# Reading a nanobody interface with a BrnT family toxin

The target is a BrnT family toxin from an Acidobacteriota bacterium: MFRWDESKREKVIAEHGVDFAGIEDVFDDPFGVYYDDFNHSGEEMRYAVIGKTARYGLVILIFSAQGEEIRFITARRAEKWMVKKYERQRKRY

The starting binder is a 113-residue nanobody: EVQLVESGGGVVQPGGSLRLSCVASRILVIVRIMAWYRQTPGNQRDWLATIRIGDRTTYADSVKGRFTVSRDNAKNTVYLQMNSLRPEDTALYYCRDEHSGYWGQGTLVTVSS

Predicted starting complex, target first:
């Protein structure tokens, strides 16, 4: 179900301090903020989710979905404006 | 905006079965927390079942063992299989995307002899 390029995983760890293998629980956050139709590159639809993870707190994950496969593209800890968006959505519920 | 369209409701006899469908647009059901609720006149909507990523499911005690939530990710559709139906299951049935809070319009199920 979850897939990624191992060299990309290594780069994201080095650059952002976030391991793809440690953030699958982002999808379990009922307050997750989703962005769809993120893509202008033409071939692959990309999506984003801002959500809580046990290991890193609030992260943003960029992913694609095709069939039963969810591919992680990049991830990092949420920036201040992302935290504000997340908190606004959470307070509505 | 999220759009959810329920279908499959109808009239059935006690002990019968129905399968409800919820077709989603502008979201991917594979990554969403999706739920089924029902409502009788004059009452609040009651939670019935939830499906999460990895096909993890939970059920209200009142429907456990009789109802099954599932999904078809290729069709972006969530299902509610209802077995051993009883007159008290008569209600308007809704699906909901728990992330957005959006509801479908509902599909009516009537269980009567």

Numbering runs sequentially along each chain, with no antibody scheme. Every structure and binding effect here is a computational prediction, and nothing is measured.

The target site combines strand residues (M1, F2, Y34, Y47, F63, I70), helical residues (F27, D28, Q89, R92) and loop residues (D29, P30, E68, Y93). The nanobody's CDR1 covers much of the hydrophobic surface, CDR2 meets target F2, F27 and D28, and CDR3 reaches from target P30 to Y93. Each round is compared with the parent sequence, the best design so far.

## Round 1: G101L

Problem: What happens when this CDR3 glycine gains a side chain?

Solution: With G101L, predicted affinity rises. Glycine offers a backbone hydrogen bond to target Y93, whereas leucine rests against target R92 and Y93, plausibly burying more nonpolar surface. G101L joins the parent sequence.

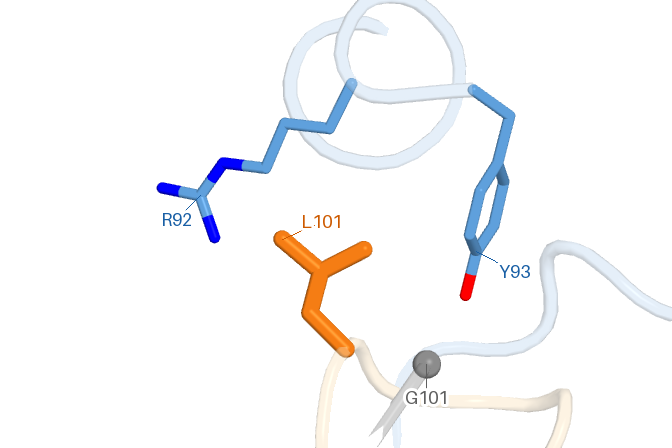
G101L beside target R92 and Y93, with the old residue gray, the new one orange and the target blue. These views use one predicted model apiece and draw its polar contacts as dashes; only those that persist from model to model count as bonds in the text.

## Round 2: V31M

Problem: How does a longer hydrophobic residue fare in CDR1?

Solution: V31M is predicted to diminish binding sharply, and the complex can no longer be modelled reliably. Valine nestles against target F27, F63 and I70 while its backbone hydrogen-bonds to target Y34. That space may be too tight for methionine. V31 stays.

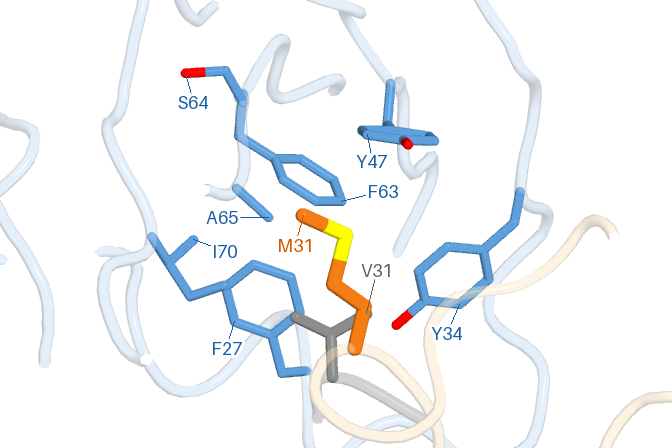
V31M overlaid on the parent's pose, near target F27, Y34, F63 and I70.

## Round 3: R26A/H99L

Problem: What follows from making two polar loop residues nonpolar?

Solution: Predicted affinity falls steeply with R26A/H99L, leaving no dependable binding pose. R26 in CDR1 only grazes target D36 and F38. H99 in CDR3 lies against target P30 and Y34, with a backbone hydrogen bond to target Q89. Its closer involvement makes H99L a suspect, but the effects cannot be separated. Neither is kept.

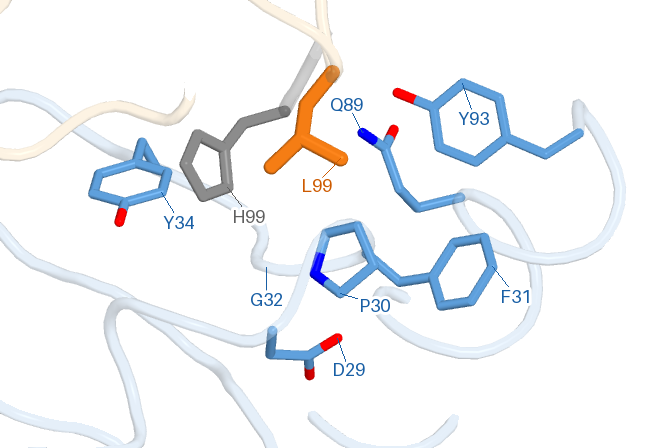
H99L overlaid on the parent's pose, near target P30, Y34, Q89 and Y93.

## Round 4: I53V/G54M

Problem: What if CDR2 shrinks at one position and grows at the next?

Solution: The modelled interface improves with I53V/G54M. Valine retains isoleucine's contacts with target F2 and F27. Where glycine merely brushes target M1, methionine lies against both M1 and F2. Broader hydrophobic coverage is a reasonable explanation, though the credit belongs to the pair. Both carry forward.

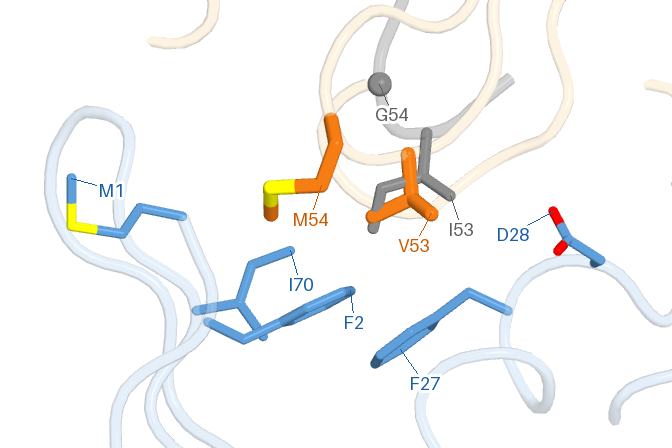
I53V/G54M near target M1, F2 and F27.

## Round 5: I33T/L101D

Problem: How does the interface respond to polar groups at two hydrophobic contacts?

Solution: I33T/L101D causes a large drop in predicted affinity, and the binder's placement becomes uncertain. In the parent, I33 in CDR1 touches target D28 and P30, while L101 touches target Y93. A hydroxyl or carboxylate is costly to bury without a partner, so either could contribute. Both are discarded.

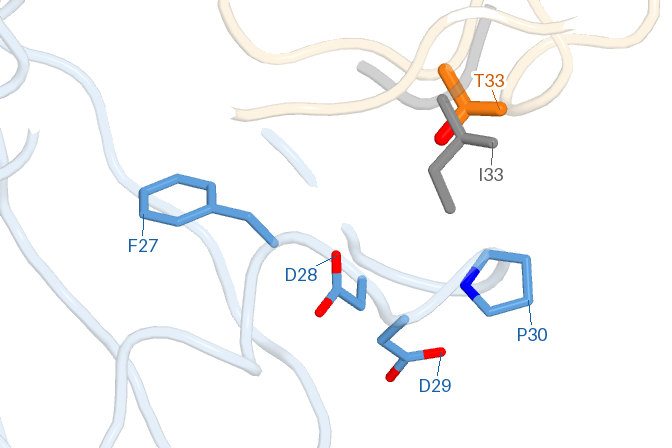
I33T near target F27, D28 and P30.

## Round 6: V53M

Problem: What does a longer side chain do at position 53?

Solution: The modelled interface deteriorates badly with V53M. Methionine still meets target F2 and F27, and binder E98 even gains a backbone hydrogen bond to target Y93, so the contacts do not explain the loss. The site may prefer compact, beta-branched residues such as valine and isoleucine. V53 remains.

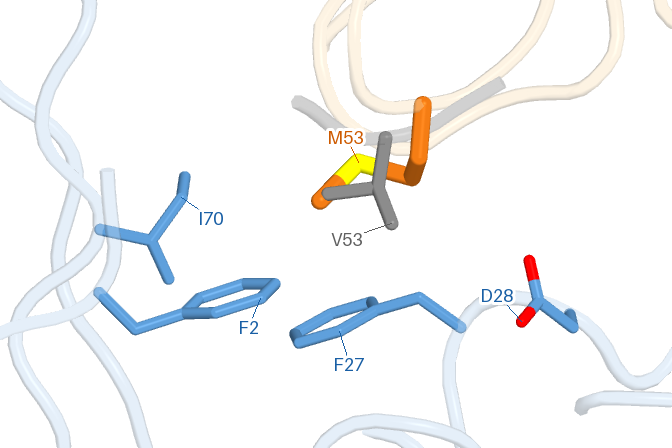
V53M near target F2, F27 and I70.

## Round 7: M54F/L101F

Problem: How do aromatic rings compare with methionine and leucine?

Solution: Predicted affinity falls with M54F/L101F. F54 keeps the contacts with target M1 and F2, and F101 reaches target R92 as well as Y93. However, binder V31 loses its packing against target Y34, suggesting that one or both rings shift how the nanobody sits. The parent is unchanged.

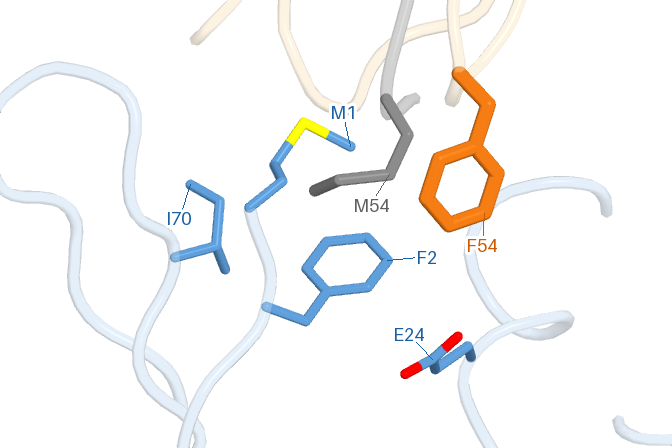
M54F near target M1, F2 and I70.

## Round 8: V31I/R32K

Problem: What do two conservative substitutions in CDR1 do?

Solution: V31I/R32K is predicted to diminish binding greatly. Isoleucine touches the same target residues as valine (F27, Y34, F63 and I70), but the backbone hydrogen bond to Y34 disappears. Lysine, like arginine, leans on Y34, and binder L101 gains contact with target R92. A slightly displaced CDR1 backbone could explain the loss. Neither substitution is retained.

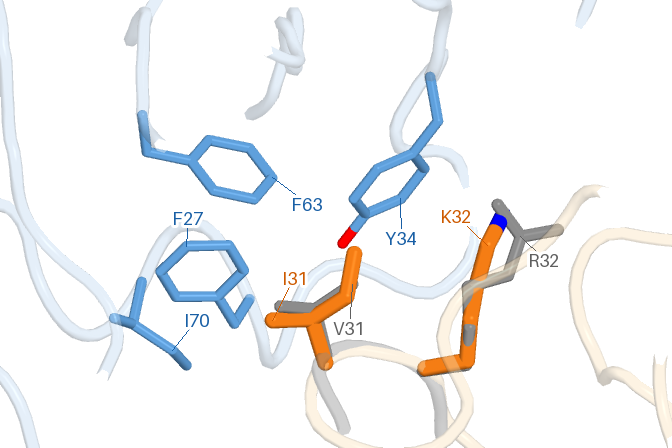
V31I/R32K near target F27, Y34, F63 and I70.

## Round 9: H99N

Problem: How does an amide compare with histidine in CDR3?

Solution: H99N leaves predicted affinity essentially unchanged. Asparagine preserves the contact with target Y34 and the hydrogen bonds involving target D29 and Y93. It trades packing against target P30 for a hydrogen bond to that residue's backbone, and its own backbone bonds to target Q89. These changes appear to balance, and H99 stays.

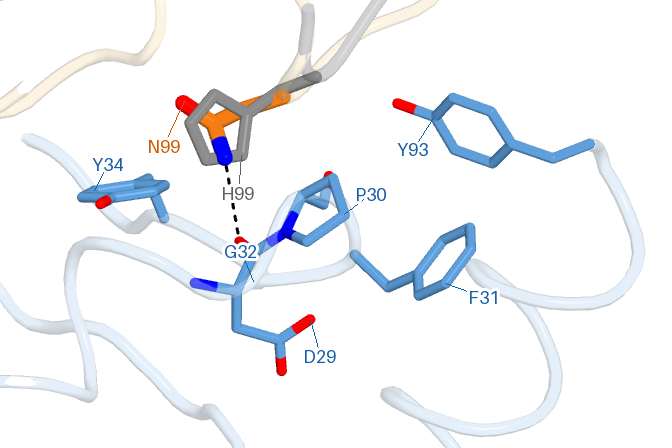
H99N near target D29, P30, Y34 and Y93.

## Round 10: R32K/S100N

Problem: What happens when lysine in CDR1 accompanies asparagine in CDR3?

Solution: The modelled interface deteriorates with R32K/S100N. K32 still contacts target Y34, but serine's backbone hydrogen bond to target Y93 is lost, with N100 only skimming target R92 and Y93. Either substitution could be responsible, and both are dropped.

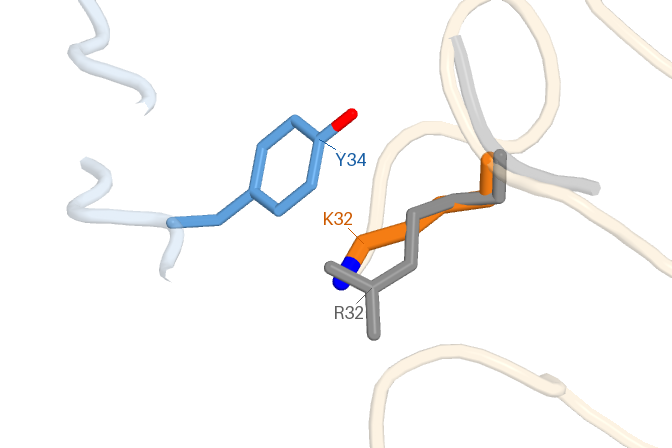
R32K beside target Y34.

## Round 11: R32I

Problem: How does a purely hydrophobic residue fare against target Y34?

Solution: R32I sends predicted affinity sharply down, and no trustworthy pose emerges. Arginine can lay its long chain and flat, charged tip along a tyrosine ring, which short, branched isoleucine probably cannot mimic. R32 is retained.

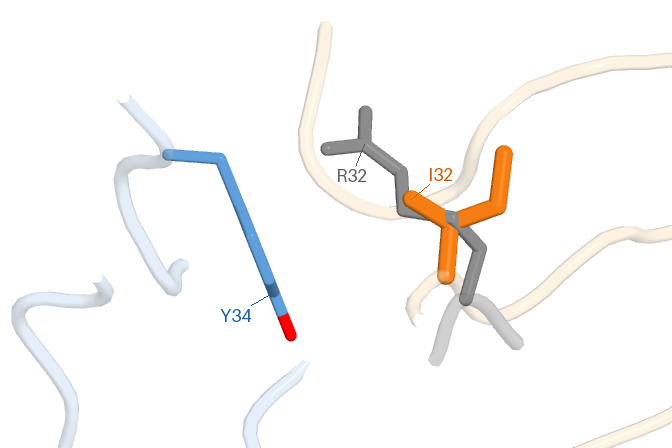
R32I beside target Y34.

## Round 12: I33L

Problem: What is the effect of moving a side-chain branch?

Solution: Predicted affinity falls with I33L. Leucine keeps target P30 but loses D28, and the salt bridge from binder R56 to target D28 also goes, while binder E98 gains a backbone hydrogen bond to target Y93. Isoleucine's shape may help keep the neighboring charge pair aligned. I33 stays.

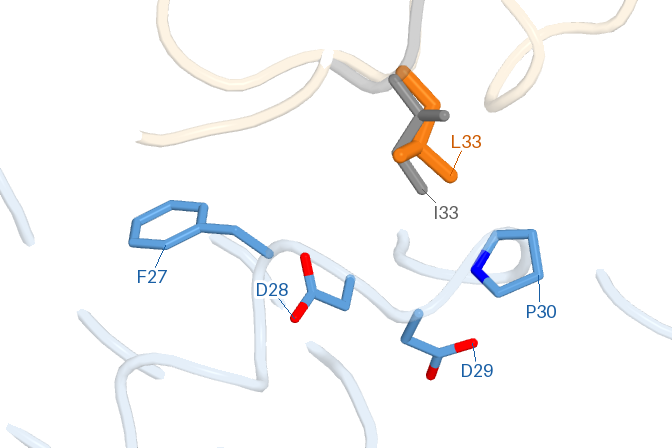
I33L near target D28 and P30.

## Round 13: M54F/H99N

Problem: How do these two previously seen substitutions behave together?

Solution: M54F/H99N is predicted to diminish binding. F54 holds target F2 but loses M1. N99 hydrogen-bonds to the target backbone at D29 and P30, and its backbone partner switches from target Y93 to Q89. New CDR3 contacts with target R92 and Y93 do not compensate. Since H99N alone is neutral on this parent, M54F is the likely cause. Neither is adopted.

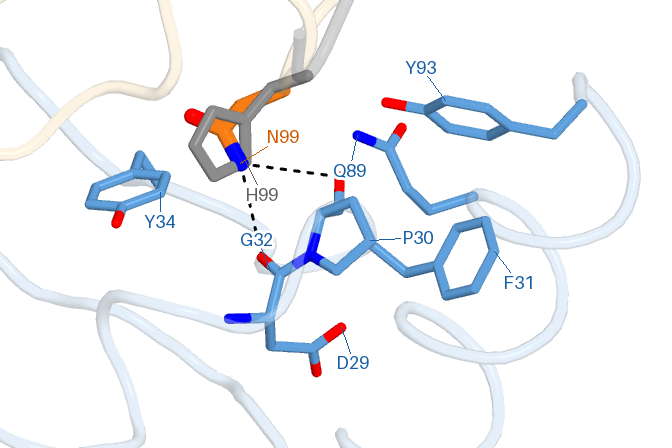
H99N near target D29, P30, Y34 and Q89.

## Round 14: D55N/R96K

Problem: What comes of neutralizing a CDR2 aspartate while swapping a basic CDR3 residue?

Solution: D55N/R96K is predicted to boost binding. D55 sits near the like charge of target E68, whereas N55 makes no lasting target contact. Neither arginine nor lysine at position 96 steadily touches the target. Relief of repulsion is a plausible reason, though R96K may contribute indirectly. Both enter the parent sequence.

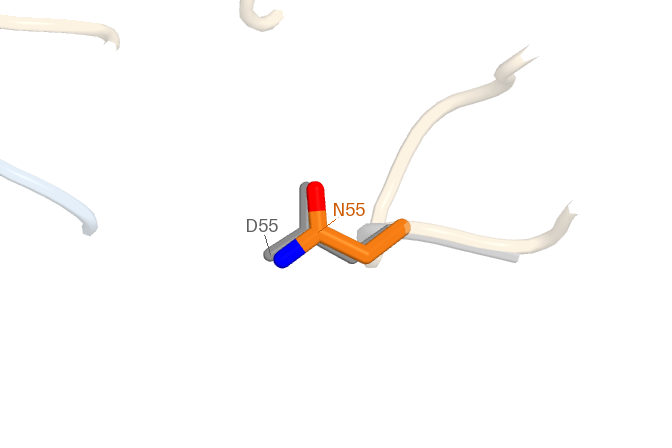
D55N, with no target residue close enough to be drawn.

## Round 15: R32Q

Problem: What does a neutral, polar side chain do at position 32?

Solution: With R32Q, the modelled interface deteriorates severely. Glutamine still touches target Y34, but binder V31 loses its backbone hydrogen bond to that residue. Arginine may help seat this stretch of CDR1, consistent with the losses in every variant carrying lysine or isoleucine here. R32 remains.

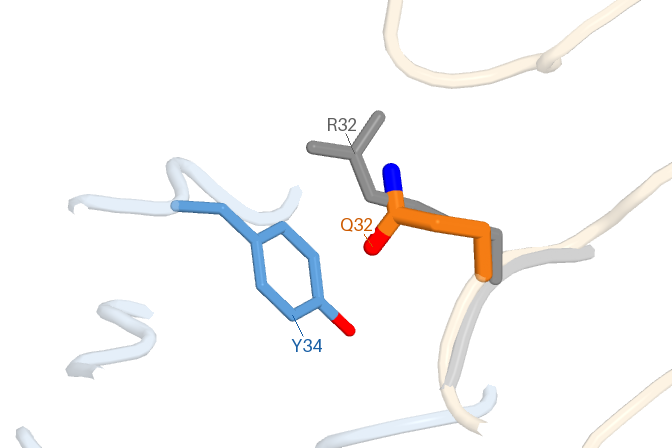
R32Q beside target Y34.

## Round 16: H99N/L101G

Problem: What happens when asparagine at 99 is paired with the original glycine at 101?

Solution: Predicted affinity holds roughly steady with H99N/L101G. N99 again hydrogen-bonds to the target backbone at D29 and P30. G101 exchanges packing against target R92 and Y93 for a backbone hydrogen bond to Y93, and binder R32 gains a salt bridge to target D36. Leucine's earlier advantage thus seems to depend on context. The parent stands.

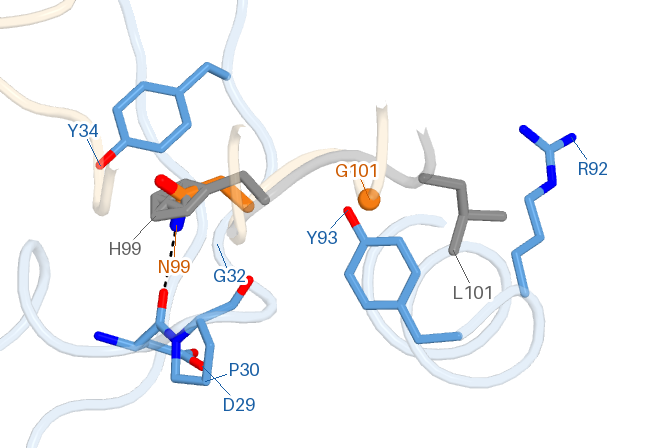
H99N/L101G near target D29, P30, Y34, R92 and Y93.

## The final design

The best design carries I53V/G54M/D55N/R96K/G101L, with a confidently modelled interface and predicted binding far better than at the start.

Its sequence is: EVQLVESGGGVVQPGGSLRLSCVASRILVIVRIMAWYRQTPGNQRDWLATIRVMNRTTYADSVKGRFTVSRDNAKNTVYLQMNSLRPEDTALYYCKDEHSLYWGQGTLVTVSS

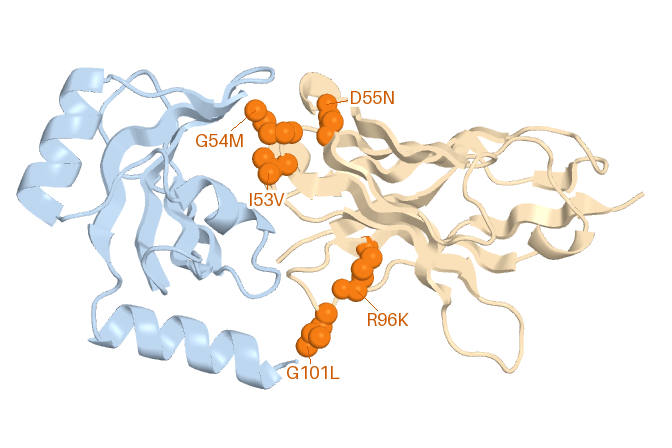
The final complex, with the target pale blue, the binder pale orange and the substituted side chains as orange spheres.

## What this target wants

The predictions favor a closely fitted CDR1: V31 against target F27, F63 and I70 with its backbone bonded to Y34, arginine at 32 along Y34, and isoleucine at 33 against D28 and P30. Binder L28, I30 and framework N73 add contacts around target Y47, I70 and E68, but go untested.

In CDR2, they favor compact V53 with flexible, hydrophobic M54 over target M1, F2 and F27, alongside the salt bridge from R56 to target D28. Neutral N55, paired with K96, is preferred near target E68. CDR3 is more forgiving: histidine or asparagine suits 99, S100 supplies a backbone bond to target Y93, and leucine at 101 helps in at least one context.

The modelled outcomes argue against enlarging 31, replacing R32 or I33, and placing methionine at 53 or phenylalanine at 54. At these positions, even a chemically similar side chain can be a poor fit.